The target was a phosphopantetheine attachment site from Bacteroidia, possibly one domain of a larger protein. The surface facing the binder, a nanobody, was mostly helical, with a hydrophobic patch bordered by acidic side chains.

Target sequence: MDLKEFIEKFAEVIEVEDIESLNGDTDFRDLDEWSSLSVMLLVAFFDEEFEKEIGDSAIKECSTIEDLYKIAIG

Starting nanobody: QVQLVESGGGMVQPGGSLRLSCAASGFISGISVESWVRRAPGKGPEWVSTILVSRGLIDYADSVKGRFTISRDNAKNTLYLQMNSLKPEDTALYYCAKIVISKRGIDHYWGQGTQVTVSS

Predicted starting complex, target first:
Amino acid sequence: MDLKEFIEKFAEVIEVEDIESLNGDTDFRDLDEWSSLSVMLLVAFFDEEFEKEIGDSAIKECSTIEDLYKIAIG
Amino acid sequence: QVQLVESGGGMVQPGGSLRLSCAASGFISGISVESWVRRAPGKGPEWVSTILVSRGLIDYADSVKGRFTISRDNAKNTLYLQMNSLKPEDTALYYCAKIVISKRGIDHYWGQGTQVTVSS
Repeated sequence: MDLKEFIEKFAEVIEVEDIESLNGDTDFRDLDEWSSLSVMLLVAFFDEEFEKEIGDSAIKECSTIEDLYKIAIG
Repeated sequence: QVQLVESGGGMVQPGGSLRLSCAASGFISGISVESWVRRAPGKGPEWVSTILVSRGLIDYADSVKGRFTISRDNAKNTLYLQMNSLKPEDTALYYCAKIVISKRGIDHYWGQGTQVTVSS
């Protein structure tokens, strides 16, 4: 999965309304859609799609969508 | 395919309790994130609580913390919301929602809602 595809799935998971405004440098916590539900959806997404157990501490260390992507593929 | 049916709504006085149920039928492989969402008259949807059973993660909106409890009976495939110390502002149509994340994509399921009315 490349970064463009990851951003599209991220937008679907978080239910981002303006998908076209997103890129790898986007700070995901600045999104209006970001909430406690978003964290749980991301945890579920990583478990299912990448078979990676991502926890709250790993998410806290990330700032951008690309930071999350690097965990997904690493 | 998944079908969700909510029940347990009704009319109660302030301070009362209700337990909502959301029975799911059908089965889809994947990881599900299960939530309660409510819609008060003339308002948009408000998230209430979410459970990710696979990780034992639970969270609540600040407005319901300490009063509402989300739980799940895996054998019955049923999601619950125990609502205590109900207030008039809790009056809403309560929906359960299930988001299933699988290798094939992300599917969103909603029930039709159950009405909760809190008034004296």

The patch included target Val13, Leu37, Met40, Leu41, Val43, Ala44 and Phe45, and its border included Glu12, Glu15, Asp47, Glu48 and Glu49. Residues are numbered sequentially along each chain, without an antibody scheme. All structures and outcomes came from comparing computer predictions, and none was measured. Each step made one mutation in the parent, the best nanobody up to that point.

The first step changed lysine 103 to asparagine in CDR3, the third binding loop, where the lysine formed hydrogen bonds with target Glu48 and Glu49. The ranking hardly moved. Asparagine only grazed those glutamates, and binder Arg55 lost its salt bridge to target Glu53, which suggested that these polar links were dispensable.

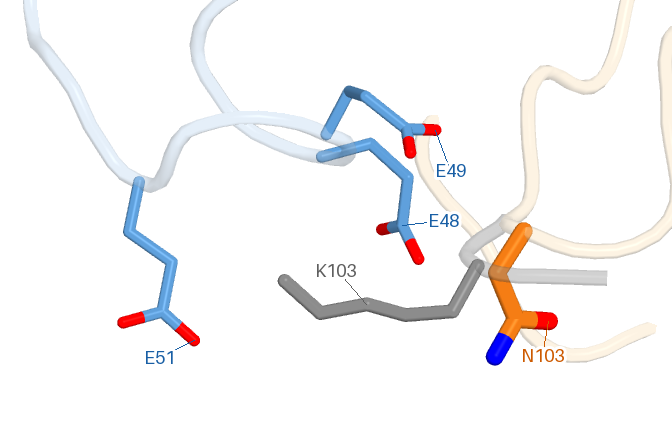
Lysine 103 to asparagine near target Glu48, Glu49 and Glu51, with the old side chain gray, the new one orange and target residues blue. Only one of the repeated predictions is pictured each time, with dashes for its possible hydrogen bonds; only those that persist from model to model count as bonds in the text.

Next door, serine 102 to methionine replaced a residue that lightly brushed target Glu48 and Glu49. This variant ranked level with the parent and was set aside. Its neighbors gained some packing, but methionine itself stayed marginal, so its extra length apparently found little use.

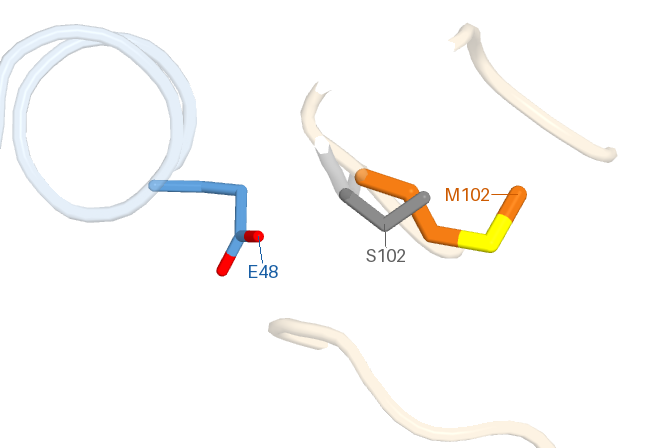
Serine 102 to methionine, beside target Glu48.

Isoleucine 101 to glutamate altered a CDR3 residue resting against target Ala44, Phe45 and Glu48. The mutation was predicted to destabilize the complex. No reliable binding arrangement emerged, plausibly because a negative charge suits neither a hydrophobic patch nor its acidic border.

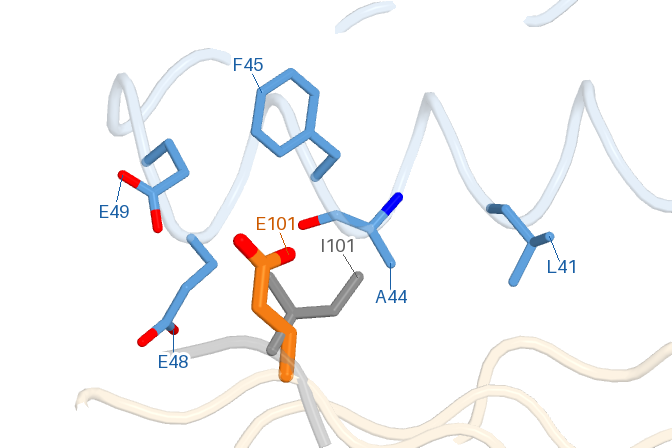
Isoleucine 101 to glutamate, with target Leu41, Ala44, Phe45, Glu48 and Glu49.

Farther along CDR3 came histidine 108 to arginine. The histidine lay against target Glu15 and hydrogen-bonded to it. The variant ranked higher and became the parent. Arginine kept the packing, formed a salt bridge with Glu15 and hydrogen-bonded to the backbone of target Glu12 and Val13, although binder Thr50 lost touch with target Leu37. Its long, positive side chain, rich in hydrogen-bond donors, probably let it satisfy the acid and the backbone together.

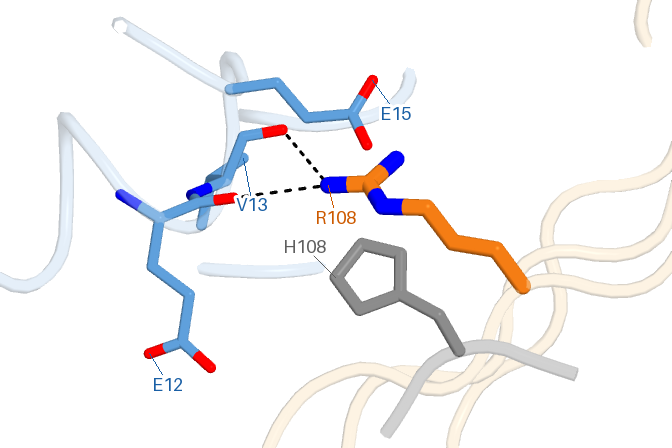
Histidine 108 to arginine, with target Glu12, Val13 and Glu15.

Glycine 105 to asparagine added a side chain where CDR3 just skimmed target Glu12. Predicted stability was essentially unchanged, and the parent stayed. Asparagine found no lasting partner on the target, which may explain why it mattered so little.

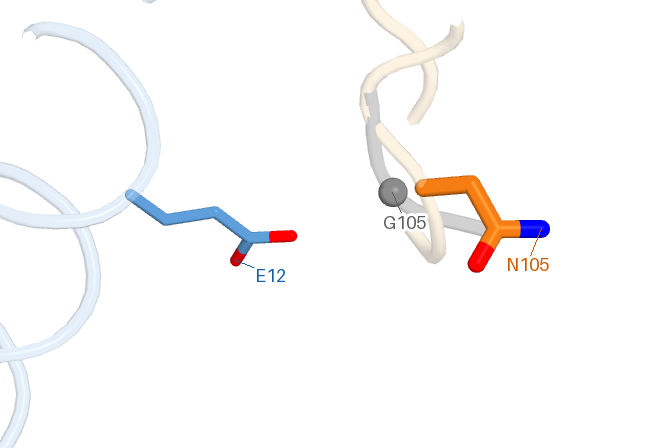
Glycine 105 to asparagine, near target Glu12.

In CDR2, threonine 50 to leucine enlarged a residue that sat against target Met40. The two designs ranked alike, so threonine remained. Leucine reached target Ser36 and Leu37 as well as Met40, a reminder that touching more of the target need not improve a design.

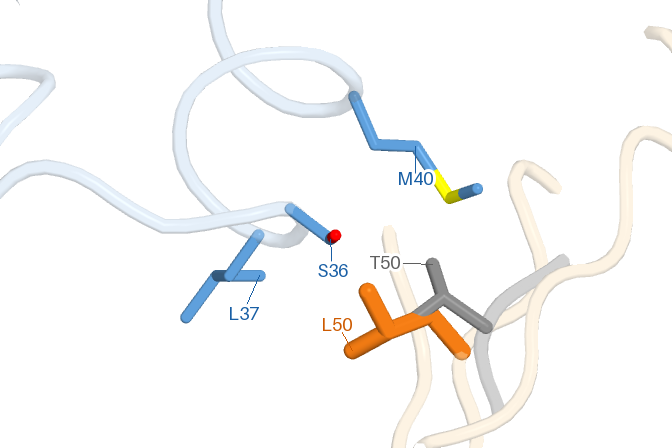
Threonine 50 to leucine, with target Ser36, Leu37 and Met40.

Arginine 108 to leucine exchanged the residue that paired with target Glu15 and bonded to the backbone of Glu12 and Val13. The variant was predicted to bind far more weakly. Leucine made no consistent target contact, while binder Leu57 left target Met40 and binder Thr50 regained target Leu37. The order of arginine over histidine over leucine suggested that this position rewarded hydrogen bonding and positive charge.

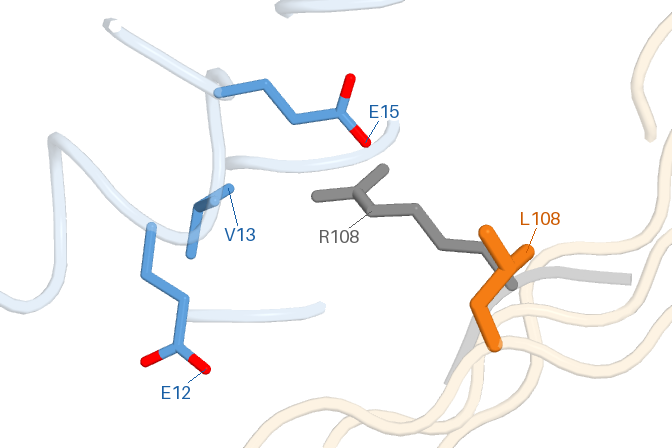
Arginine 108 to leucine, with target Glu12, Val13 and Glu15.

Serine 102 to valine revisited a CDR3 position that now only brushed target Glu48. It ranked lower than the parent. Valine made the same faint contact, so the interface offered no explanation. Since the larger methionine had been tolerated, branching close to the backbone may have strained the loop.

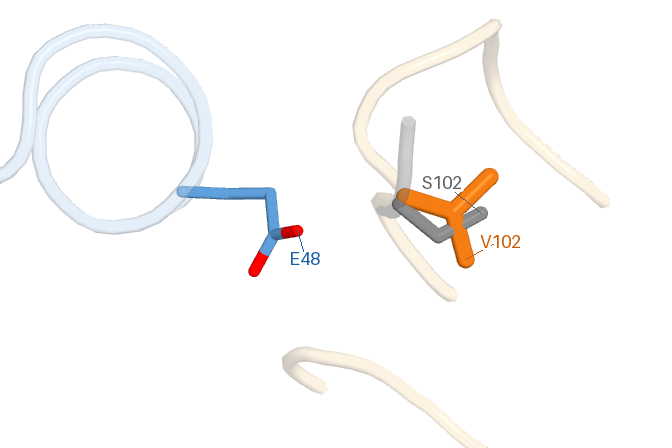
Serine 102 to valine, beside target Glu48.

In CDR1, valine 33 to lysine changed a residue nestled against target Leu41. A large destabilization was predicted, and the nanobody could not be placed on the target with confidence. The likely cause was a long, charged side chain forced into a hydrophobic area. Even an acidic target need not welcome positive charge everywhere.

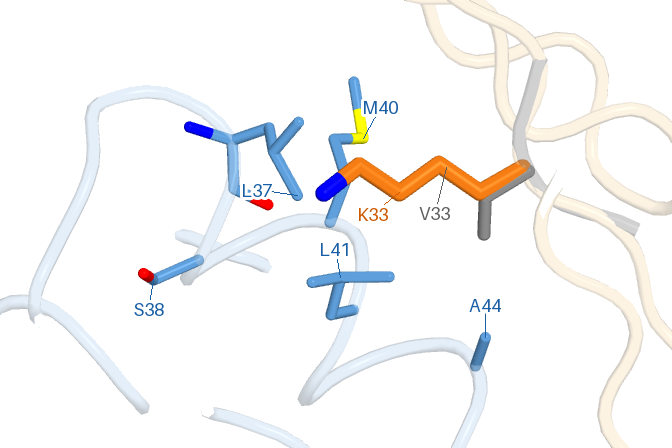
Valine 33 to lysine, laid onto the parent's pose, with target Leu37, Ser38, Met40, Leu41 and Ala44.

Isoleucine 101 to leucine reshaped the CDR3 side chain lying on target Ala44, Phe45 and Glu48. The ranking held steady, and isoleucine was retained. Leucine touched the same residues. Taken with the glutamate result, this implied that hydrophobic character counted for more here than exact shape.

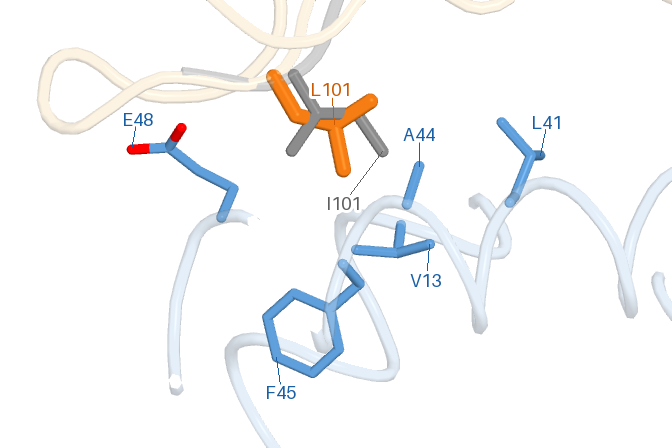
Isoleucine 101 to leucine, with target Val13, Leu41, Ala44, Phe45 and Glu48.

The next step was isoleucine 106 to lysine, at a CDR3 position in contact with target Glu12 and Val13. Weaker binding was predicted. Lysine hydrogen-bonded to both residues and formed a salt bridge with target Glu15, but binder Arg108 lost its bonds to that same stretch of backbone, and binder Leu57 came off target Met40. The lysine seemed to compete for partners that the arginine already served.

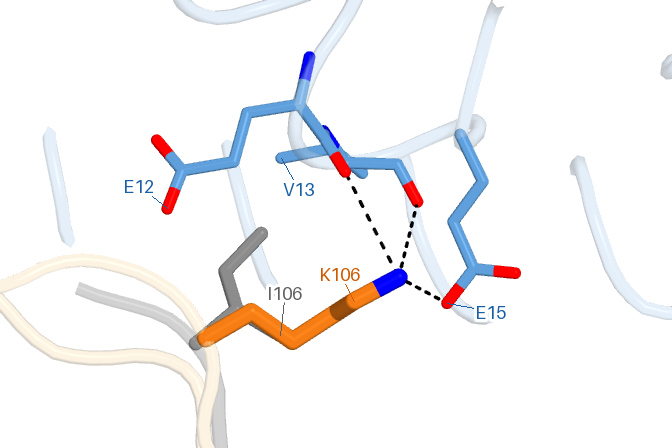
Isoleucine 106 to lysine, with target Glu12, Val13 and Glu15.

Isoleucine 106 to threonine started from the same contacts with target Glu12 and Val13. This mutation was predicted to stabilize the complex and was carried forward. Threonine gave up Val13 but stayed against Glu12 and hydrogen-bonded to it through its own backbone, while binder Ile101 gained target Leu41. The smaller residue may have let the loop settle without displacing Arg108.

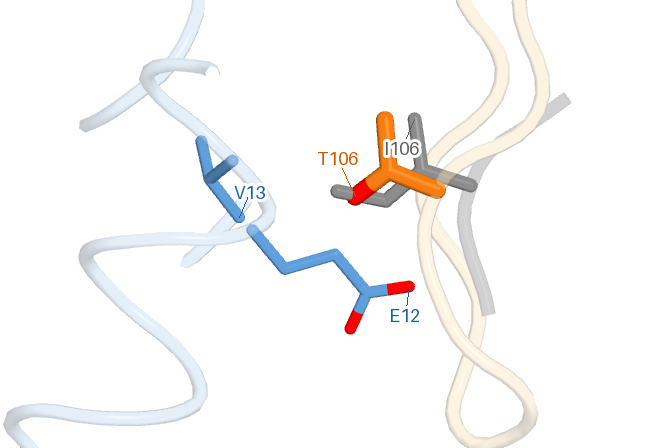
Isoleucine 106 to threonine, with target Glu12 and Val13.

Aspartate 107 to tyrosine changed a CDR3 residue with no regular target partner. It made no appreciable difference to the ranking and was not kept. Tyrosine found no partner either, so this position probably faced away from the interface.

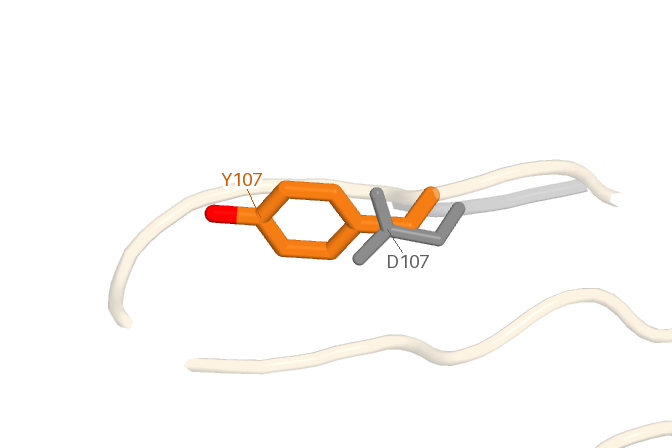
Aspartate 107 to tyrosine, with no target residue close enough to draw.

Valine 53 to glutamate, in the binder's CDR2, also involved a residue without a persistent target contact. The variant ranked higher and took over as parent. The glutamate likewise stayed off the target. Elsewhere, binder Lys103 gained a salt bridge with target Glu48, and binder Arg55 lost a hydrogen bond to the backbone of target Ile54. The benefit may have been indirect, as these contacts did not clearly account for it.

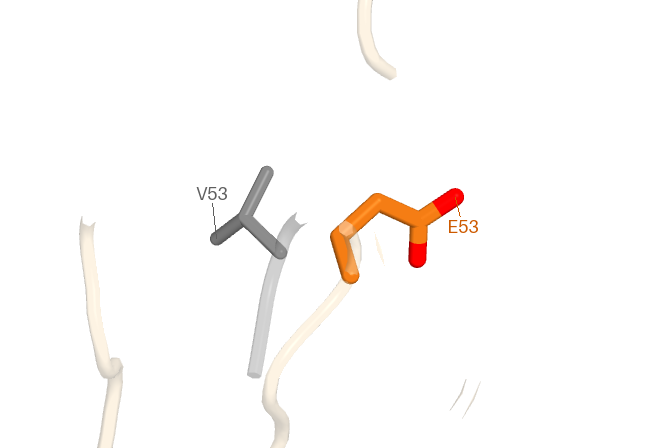
Binder valine 53 to glutamate, with no target residue near enough to show.

Threonine 106 to isoleucine put the earlier side chain into this new parent, where threonine leaned on target Glu12 and bonded to it through the backbone. The reversal ranked lower. Isoleucine recovered target Val13 but lacked that hydrogen bond, and the salt bridge from binder Lys103 to target Glu48 disappeared as binder Arg55 regained its bond to target Ile54. Threonine was thus preferred in both backgrounds, perhaps for the way it positioned the loop.

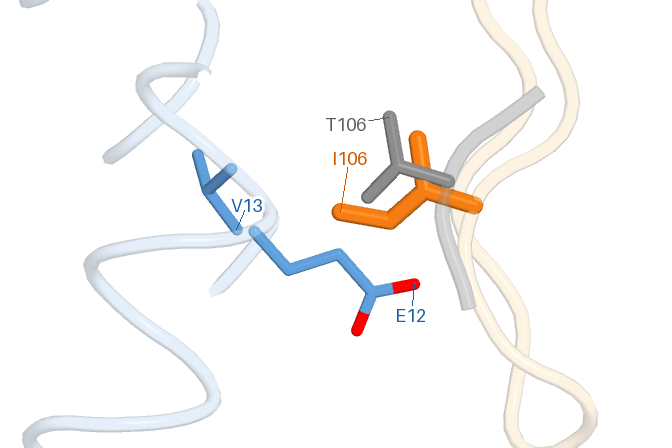
Threonine 106 to isoleucine, with target Glu12 and Val13.

Glycine 105 to proline placed a ring where CDR3 made glancing contact with target Glu12. Predicted binding stayed about the same, and glycine remained. Proline skimmed target Lys9 and Glu12, the backbones of binder Ser102 and Arg104 bonded to Lys9, and binder Ile101 traded target Leu41 for Val13. Meanwhile binder Lys103 lost its backbone bond to target Glu48, and binder Thr106 its packing against target Glu12. Gains and losses apparently canceled.

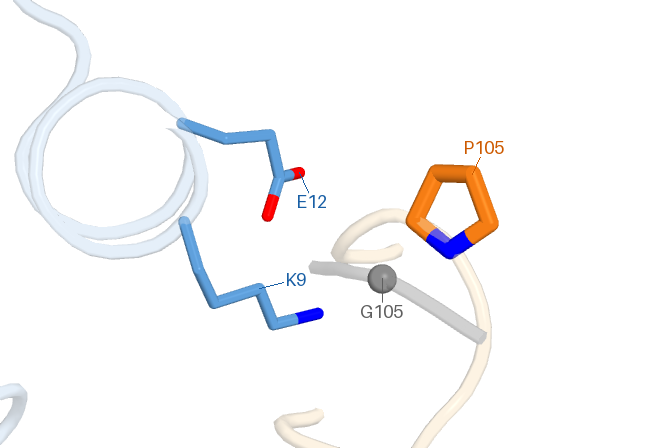
Glycine 105 to proline, with target Lys9 and Glu12.

Valine 33 to isoleucine lengthened the CDR1 side chain on target Leu41. The variant was predicted to bind more weakly. Isoleucine touched both Leu41 and target Ala44, but binder Lys103 lost its salt bridge with target Glu48. Together with the lysine result, this suggested a snug space where even extra hydrophobic bulk could shift the fit.

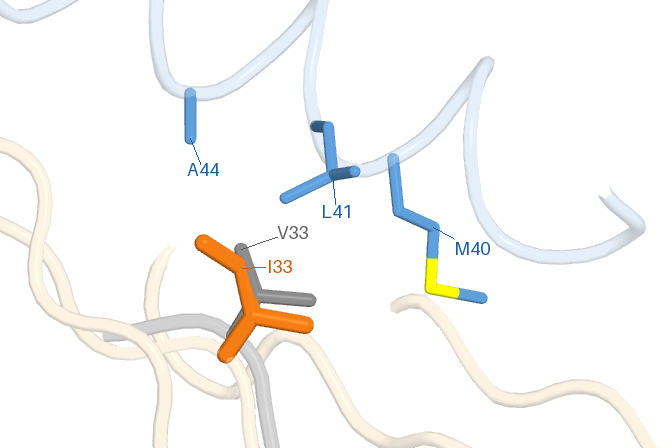
Valine 33 to isoleucine, with target Met40, Leu41 and Ala44.

The best design overall combined histidine 108 to arginine, isoleucine 106 to threonine and valine 53 to glutamate. It ranked far higher than the start, and its interface was predicted with moderate confidence.

Final nanobody: QVQLVESGGGMVQPGGSLRLSCAASGFISGISVESWVRRAPGKGPEWVSTILESRGLIDYADSVKGRFTISRDNAKNTLYLQMNSLKPEDTALYYCAKIVISKRGTDRYWGQGTQVTVSS

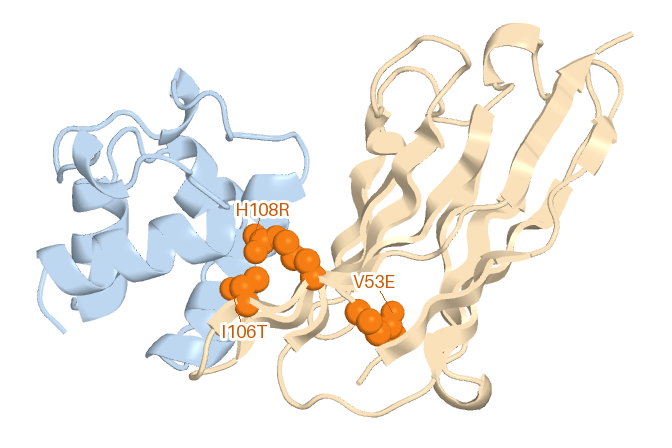
The whole final complex, with the target pale blue, the binder pale orange and side chains that differ from the start as orange spheres.

Against this target, the predictions favored hydrophobic side chains over the patch and well-placed polar groups along the acidic border. On the patch, they preferred a compact valine at binder position 33 and isoleucine or leucine at 101. Binder Ile31, Leu52, Leu57 and Ile99 also covered this surface, and Arg55 paired with target Asp47, though none of these was varied. At the border, the strongest preference was for arginine at 108, reaching target Glu15 and the nearby backbone, with a small threonine at 106. Glutamate was favored at binder position 53 for unclear reasons, while positions 50, 103, 105 and 107 tolerated the substitutions tried. The predictions argued against lysine or added bulk at 33, negative charge at 101, valine at 102, a competing lysine at 106 and a nonpolar leucine at 108.